Client: What is the target, and where is the site?

Consultant: It is small ribosomal subunit protein uS15 from Spiroplasma, possibly one domain of it. The site is mostly helical and brings together stretches near both ends of the chain.

Client: The target sequence is MDEKTYESLIKEFRLNDKDTGSTAVQIINLTRRILELTEHVKVQKKDVPAKRTLLKLVATRKTYLKYLKTQSLDKYSYEDLIKALGLKR

The starting nanobody, numbered sequentially rather than by an antibody scheme, is QVQLQESGGGLVEAGGSLRLSCLGSGLTDGLFAMGWFRQAPGKEREFVASIGSRSGSTNYADSVKGRFTISRDNAKNTVYLQMSSLKPEDTAVYYCAGRSFLGWAVWGQGTQVTVSS

How do they meet?

Consultant: Binder CDR1 lies against target Leu9 and Lys83, CDR2 hydrogen-bonds to target Glu12, and CDR3 reaches target Asp2 and Leu85. Every structure and change in binding here is predicted, not measured. Each candidate alters the baseline, the best design so far.

Client: What about binder leucine 27 to threonine, threonine 28 to tryptophan and glycine 30 to leucine?

Consultant: That is inferior by the score, with no reliable pose. In the baseline, these CDR1 positions meet target Phe13, Asp80, Lys83 and Ala84; added bulk may crowd that surface.

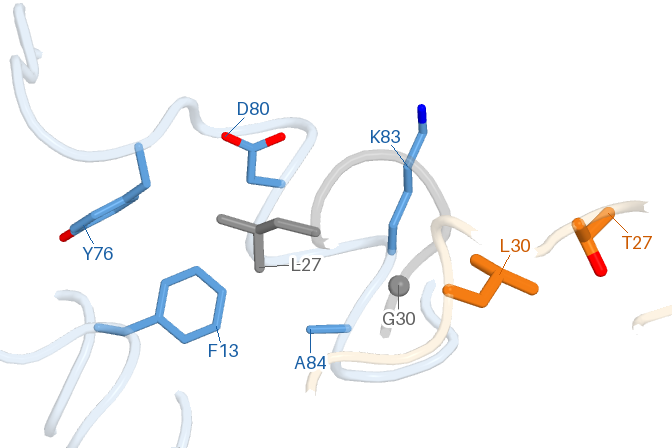
Leucine 27 to threonine and glycine 30 to leucine near target Phe13 and Lys83, with old side chains gray, new ones orange and target residues blue. Here and below, any dashes link polar atoms that lie close in one sampled model; a bond that most other predictions lack is treated as absent in the text.

Client: Glycine 30 to serine, serine 53 to threonine and leucine 102 to lysine?

Consultant: This too is inferior by the score, and its placement is uncertain. Gly30 lies near target Lys83, Ser53 makes a backbone hydrogen bond to target Glu12, and Leu102 has no steady contact. None can be singled out.

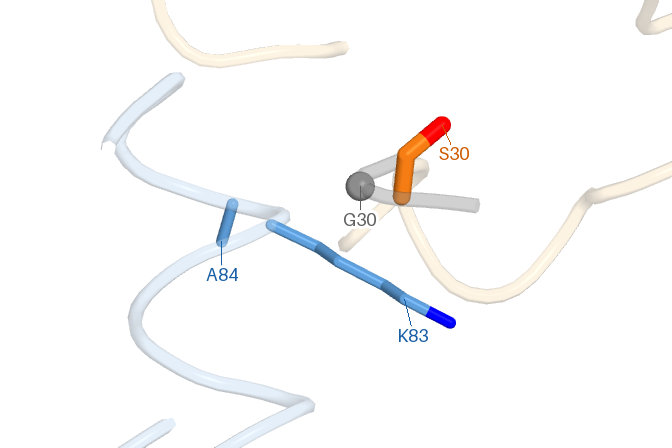
Glycine 30 to serine beside target Lys83 and Ala84.

Client: Arginine 99 to glutamate?

Consultant: It is superior by the score and becomes the baseline. This CDR3 position trades a salt bridge with target Asp2 and contacts with Lys4 and Thr5 for a hydrogen bond to Ser8. CDR1 loses contacts, but binder Phe101 gains target Met1 and Leu35, so the loops may settle more favorably.

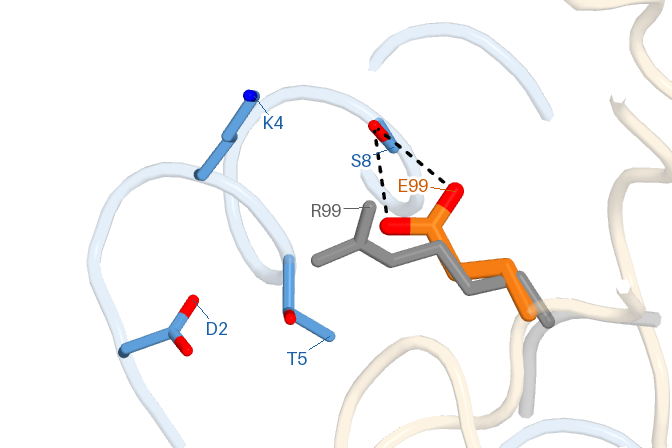
Arginine 99 to glutamate near target Asp2, Lys4, Thr5 and Ser8.

Client: Leucine 27 to glutamate, glycine 52 to arginine and serine 55 to tyrosine?

Consultant: By the score that is far inferior, without a dependable pose. Leu27 has no steady contact now, but Gly52 borders target Glu12 and Ser55 hydrogen-bonds to it. Large replacements may not fit there.

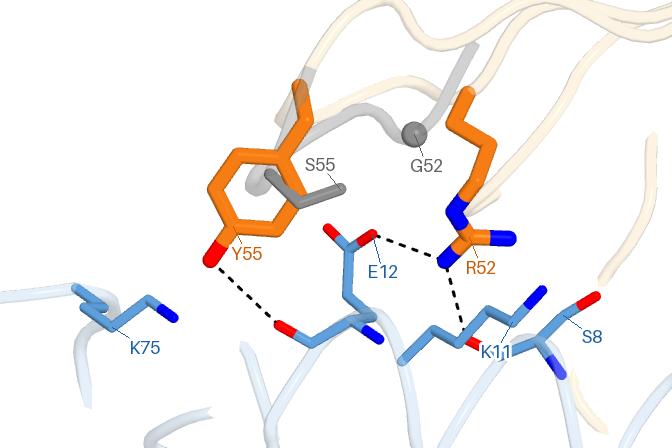
Glycine 52 to arginine and serine 55 to tyrosine near target Lys11 and Glu12.

Client: Arginine 54 to leucine and phenylalanine 101 to leucine?

Consultant: The pair is superior by the score, and both carry forward. Position 54 gives up a salt bridge with target Asp80 and packs against Glu12 and Phe13, suggesting that a nonpolar side chain suits this spot. Binder Leu101 keeps only target Leu85 among its partners.

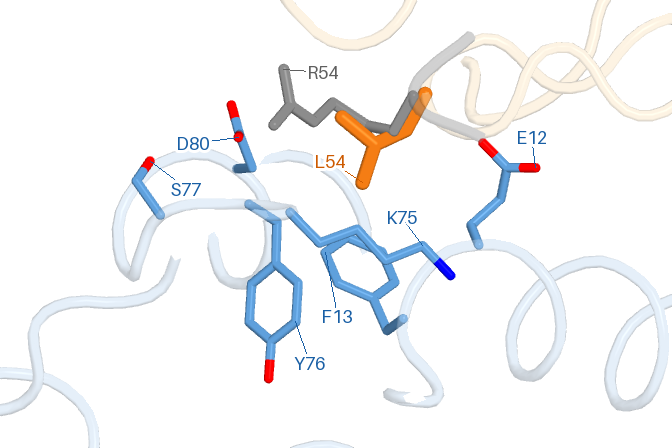
Arginine 54 to leucine among target Glu12, Phe13, Tyr76 and Asp80.

Client: Leucine 31 to isoleucine, serine 55 to threonine and leucine 101 to valine?

Consultant: Together they are superior by the score, giving a new baseline. Thr55 keeps serine's hydrogen bonds to target Glu12 and adds packing. Val101 reaches target Met1 and Leu35 as well as Leu85. Ile31 only grazes the target, while neighboring Gly30 gains a backbone hydrogen bond with target Lys83. Any of these could contribute.

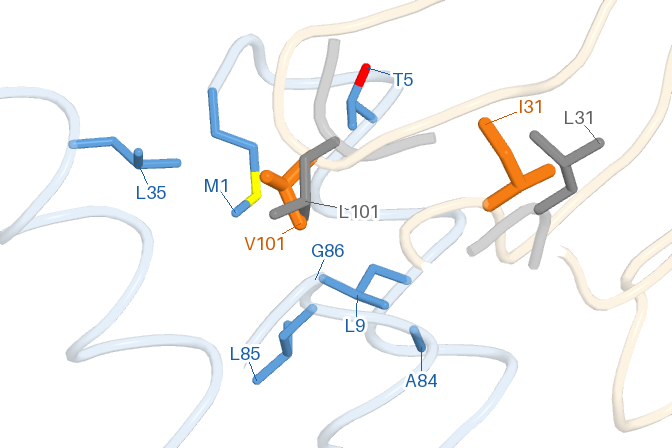
Leucine 31 to isoleucine and leucine 101 to valine near target Met1, Leu35, Ala84 and Leu85.

Client: Aspartate 29 to glutamine and glycine 30 to methionine?

Consultant: This candidate is far inferior by the score. Position 29 stays peripheral and Met30 keeps the backbone bond to target Lys83, so the contacts don't explain it. The loop may need glycine's flexibility.

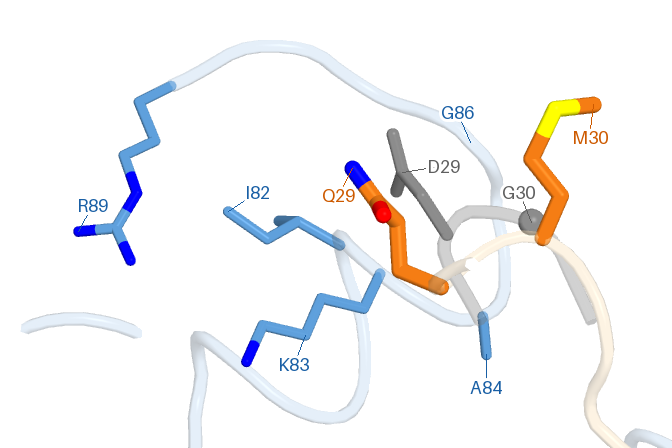
Aspartate 29 to glutamine and glycine 30 to methionine near target Lys83 and Ala84.

Client: Aspartate 29 to leucine and phenylalanine 32 to arginine?

Consultant: Far inferior by the score, with no trustworthy pose. Asp29 hardly meets the target, whereas Phe32 rests on target Thr5, Ser8, Leu9 and Ala84. A charge is probably unwelcome in that partly nonpolar patch.

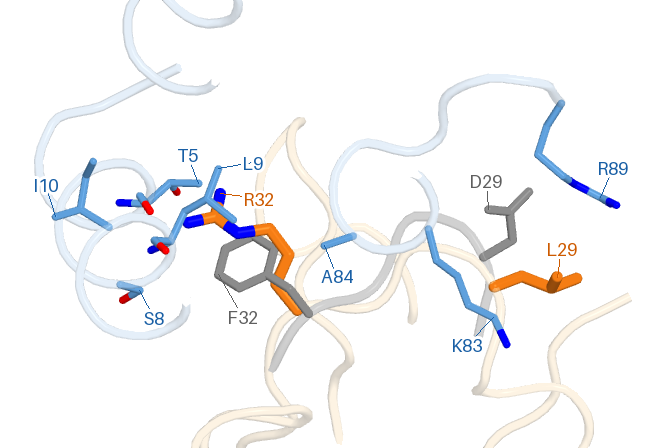
Aspartate 29 to leucine and phenylalanine 32 to arginine, overlaid on the baseline pose near target Leu9 and Ala84.

Client: Aspartate 29 to glutamate, glycine 52 to valine and leucine 54 to isoleucine?

Consultant: These sound modest, yet the result is far inferior by the score and the pose unresolved. Branching at 52 may crowd target Glu12, or isoleucine may disturb Leu54's packing on target Phe13 and Tyr76.

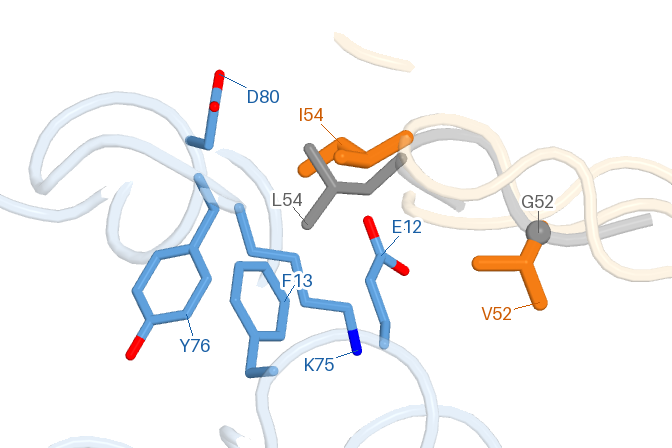
Glycine 52 to valine and leucine 54 to isoleucine near target Glu12, Phe13 and Tyr76.

Client: Serine 53 to leucine and serine 100 to threonine?

Consultant: That is superior by the score, and the baseline takes both. Position 53 retains its backbone bond to target Glu12, and 100 still just brushes target Thr5. The contacts leave the gain unexplained.

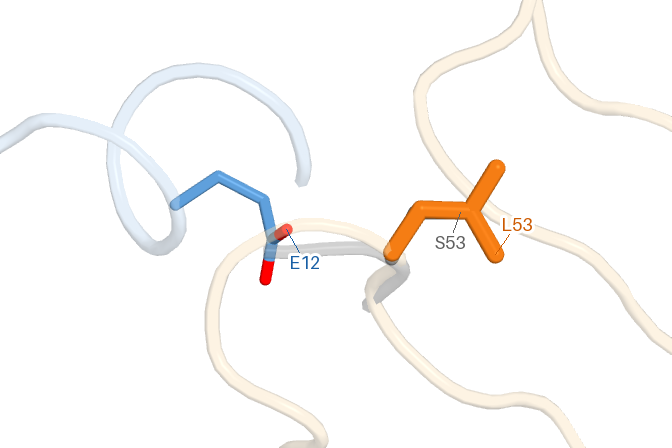
Serine 53 to leucine beside target Glu12.

Client: Aspartate 29 to tyrosine?

Consultant: It is about level by the score, so Asp29 stays. Where aspartate only skims target Lys83, tyrosine packs on Lys83, Gly86 and Leu87 and hydrogen-bonds to the backbone of Leu87 and Lys88. More contact need not improve predicted binding.

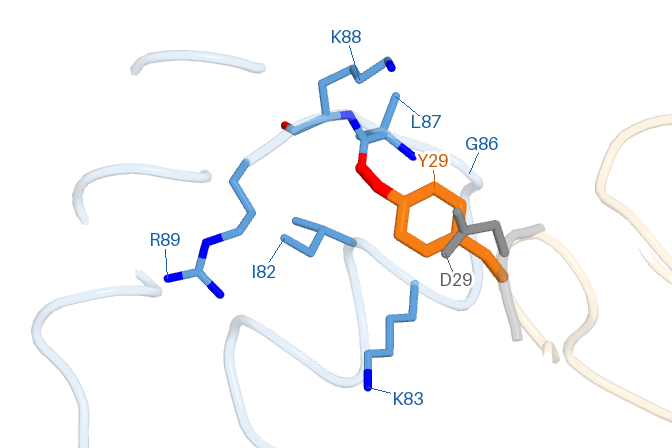
Aspartate 29 to tyrosine beside target Lys83, Gly86, Leu87 and Lys88.

Client: Glycine 30 to glutamate, leucine 53 to isoleucine and leucine 54 to alanine?

Consultant: The combination is far inferior by the score, and no convincing pose emerges. Alanine likely cannot replace Leu54's packing on target Phe13 and Tyr76, and losing Gly30 may unsettle the loop at target Lys83.

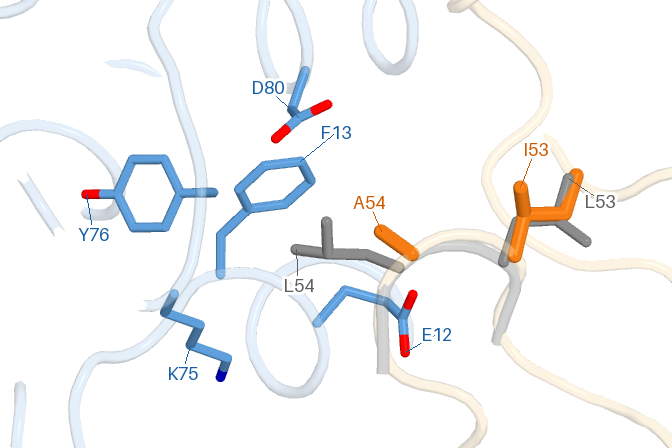
Leucine 53 to isoleucine and leucine 54 to alanine, overlaid on the baseline pose near target Glu12, Phe13 and Tyr76.

Client: Leucine 54 to isoleucine and glutamate 99 to isoleucine?

Consultant: By the score, this is inferior. Ile54 keeps leucine's partners, and position 99 touches the target only lightly either way. Binder Ser57 loses its hydrogen bond to target Lys11, but other contacts appear, leaving the cause unclear.

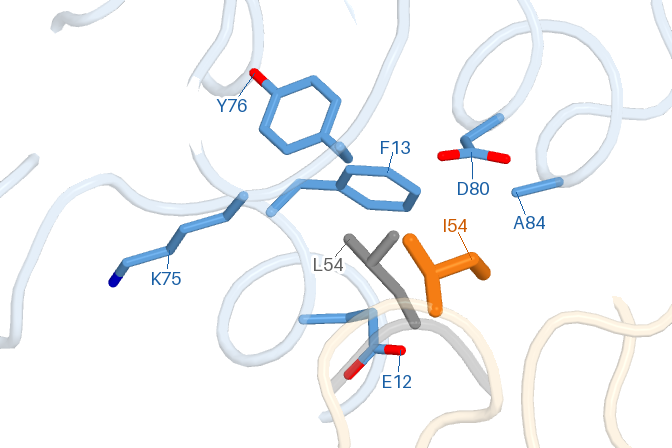
Leucine 54 to isoleucine among target Glu12, Phe13, Tyr76 and Asp80.

Client: Aspartate 29 to tyrosine with serine 57 to threonine?

Consultant: The score is essentially unchanged, and the baseline stands. Tyr29 again reaches the target's tail, while Thr57 drops the hydrogen bond to target Lys11. That bond therefore seems dispensable.

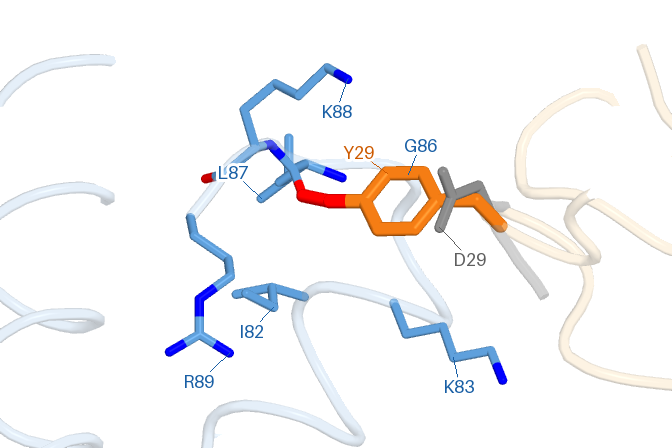
Aspartate 29 to tyrosine near target Lys83, Leu87 and Lys88.

Client: Phenylalanine 32 to tyrosine?

Consultant: One added hydroxyl makes it far inferior by the score. The ring still packs on target Ser8, Leu9 and Ala84, but packing on Thr5 gives way to a hydrogen bond with its backbone. That bond may not repay the cost of burying a polar group.

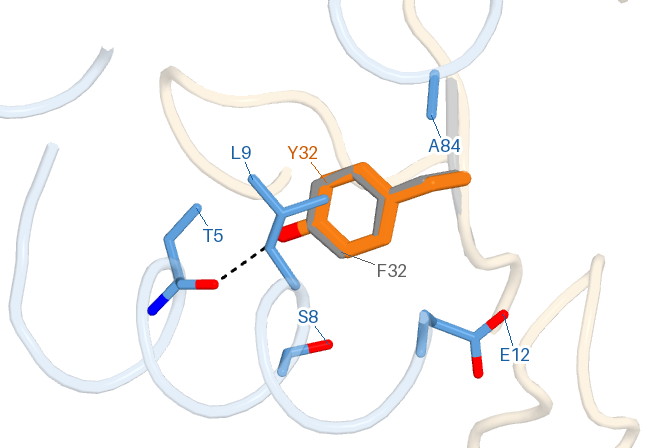
Phenylalanine 32 to tyrosine among target Thr5, Ser8, Leu9 and Ala84.

Client: Isoleucine 31 to valine and threonine 55 to phenylalanine?

Consultant: They are far inferior by the score. Val31 has no steady contact. Phe55 reaches target Lys75 and Tyr76 but lacks threonine's side-chain hydrogen bond to Glu12. Binder Leu54 also loses target Glu12 and Tyr76, suggesting that the ring displaces its neighbor.

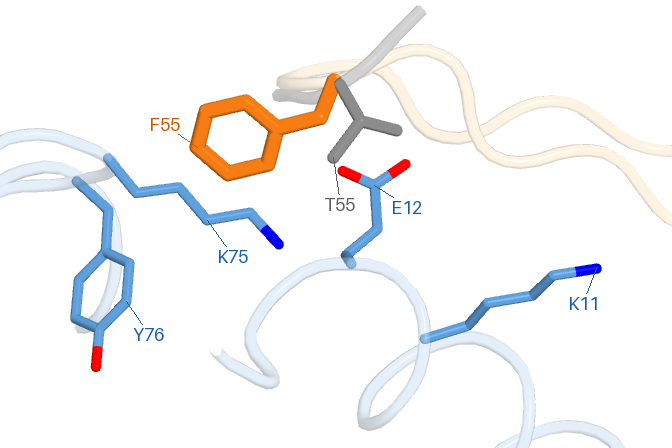
Threonine 55 to phenylalanine near target Glu12, Lys75 and Tyr76.

Client: Leucine 53 to tyrosine and threonine 55 to glutamine?

Consultant: That pairing is inferior by the score. Both keep their backbone bonds to target Glu12, but the longer Gln55 side chain bonds to that residue's backbone instead of its carboxylate. A short hydroxyl may fit better.

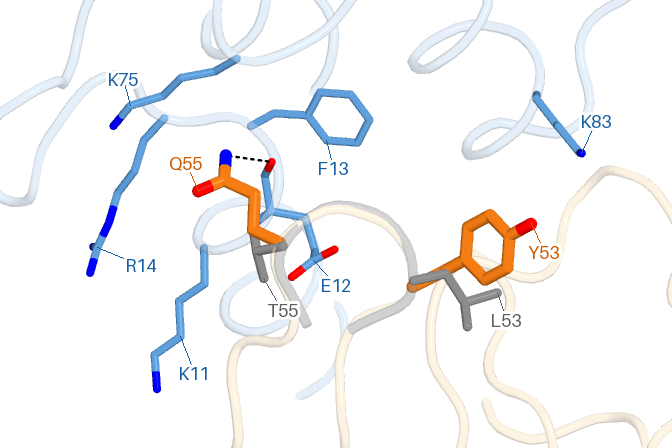
Leucine 53 to tyrosine and threonine 55 to glutamine around target Lys11 and Glu12.

Client: Glycine 52 to proline and threonine 55 to valine?

Consultant: The outcome is far inferior by the score, with the pose in doubt. Valine lacks the hydroxyl that bonds to target Glu12, and proline may distort the loop beside it.

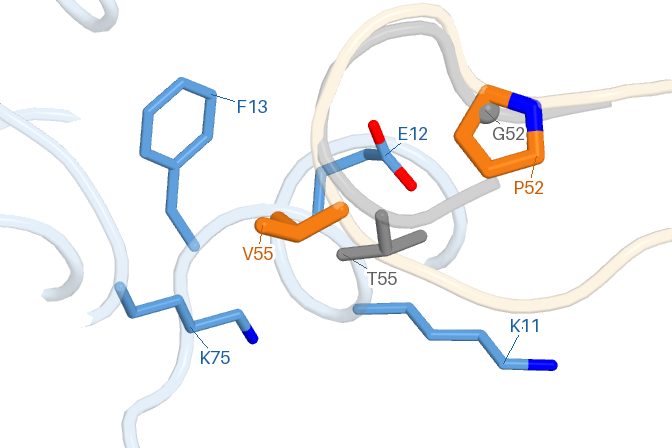
Glycine 52 to proline and threonine 55 to valine, overlaid on the baseline pose near target Glu12.

Client: Which design is best overall?

Consultant: The baseline carrying Ile31, Leu53, Leu54, Thr55, Glu99, Thr100 and Val101. It is far superior to the start by the score, with a confidently predicted interface. Its sequence is QVQLQESGGGLVEAGGSLRLSCLGSGLTDGIFAMGWFRQAPGKEREFVASIGLLTGSTNYADSVKGRFTISRDNAKNTVYLQMSSLKPEDTAVYYCAGETVLGWAVWGQGTQVTVSS

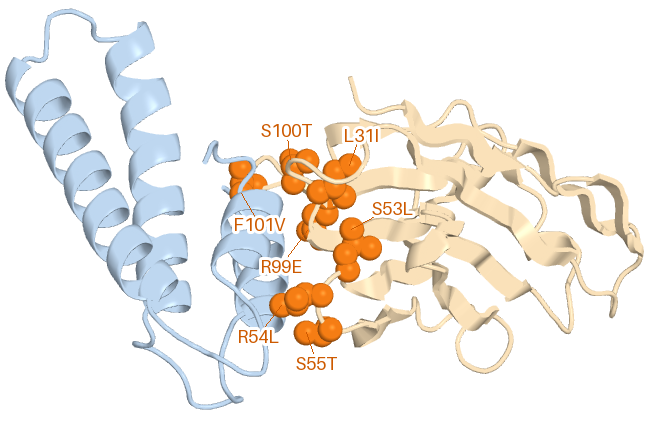
The whole final complex, with the target pale blue, the binder pale orange and side chains that differ from the start as orange spheres.

Client: What does this target want from a binder?

Consultant: The predictions favor a CDR2 that grips target Glu12 through the backbone of binder positions 53 to 55, with a small hydroxyl side chain at 55 and leucine at 54 against target Phe13 and Tyr76. They favor phenylalanine at binder 32 over target Leu9 and Ala84, and Gly30 bonding to the backbone of target Lys83. In CDR3, nonpolar Val101 and Leu102 cover the patch around target Leu35, and glutamate is preferred to arginine at 99.

They discourage a polar group at binder 32, bulk or loss of the hydroxyl at 55, and replacing Gly30 or Gly52, though only tyrosine at 32 is judged apart from other changes. Extra contacts from binder 29 to the target's tail bring no predicted gain.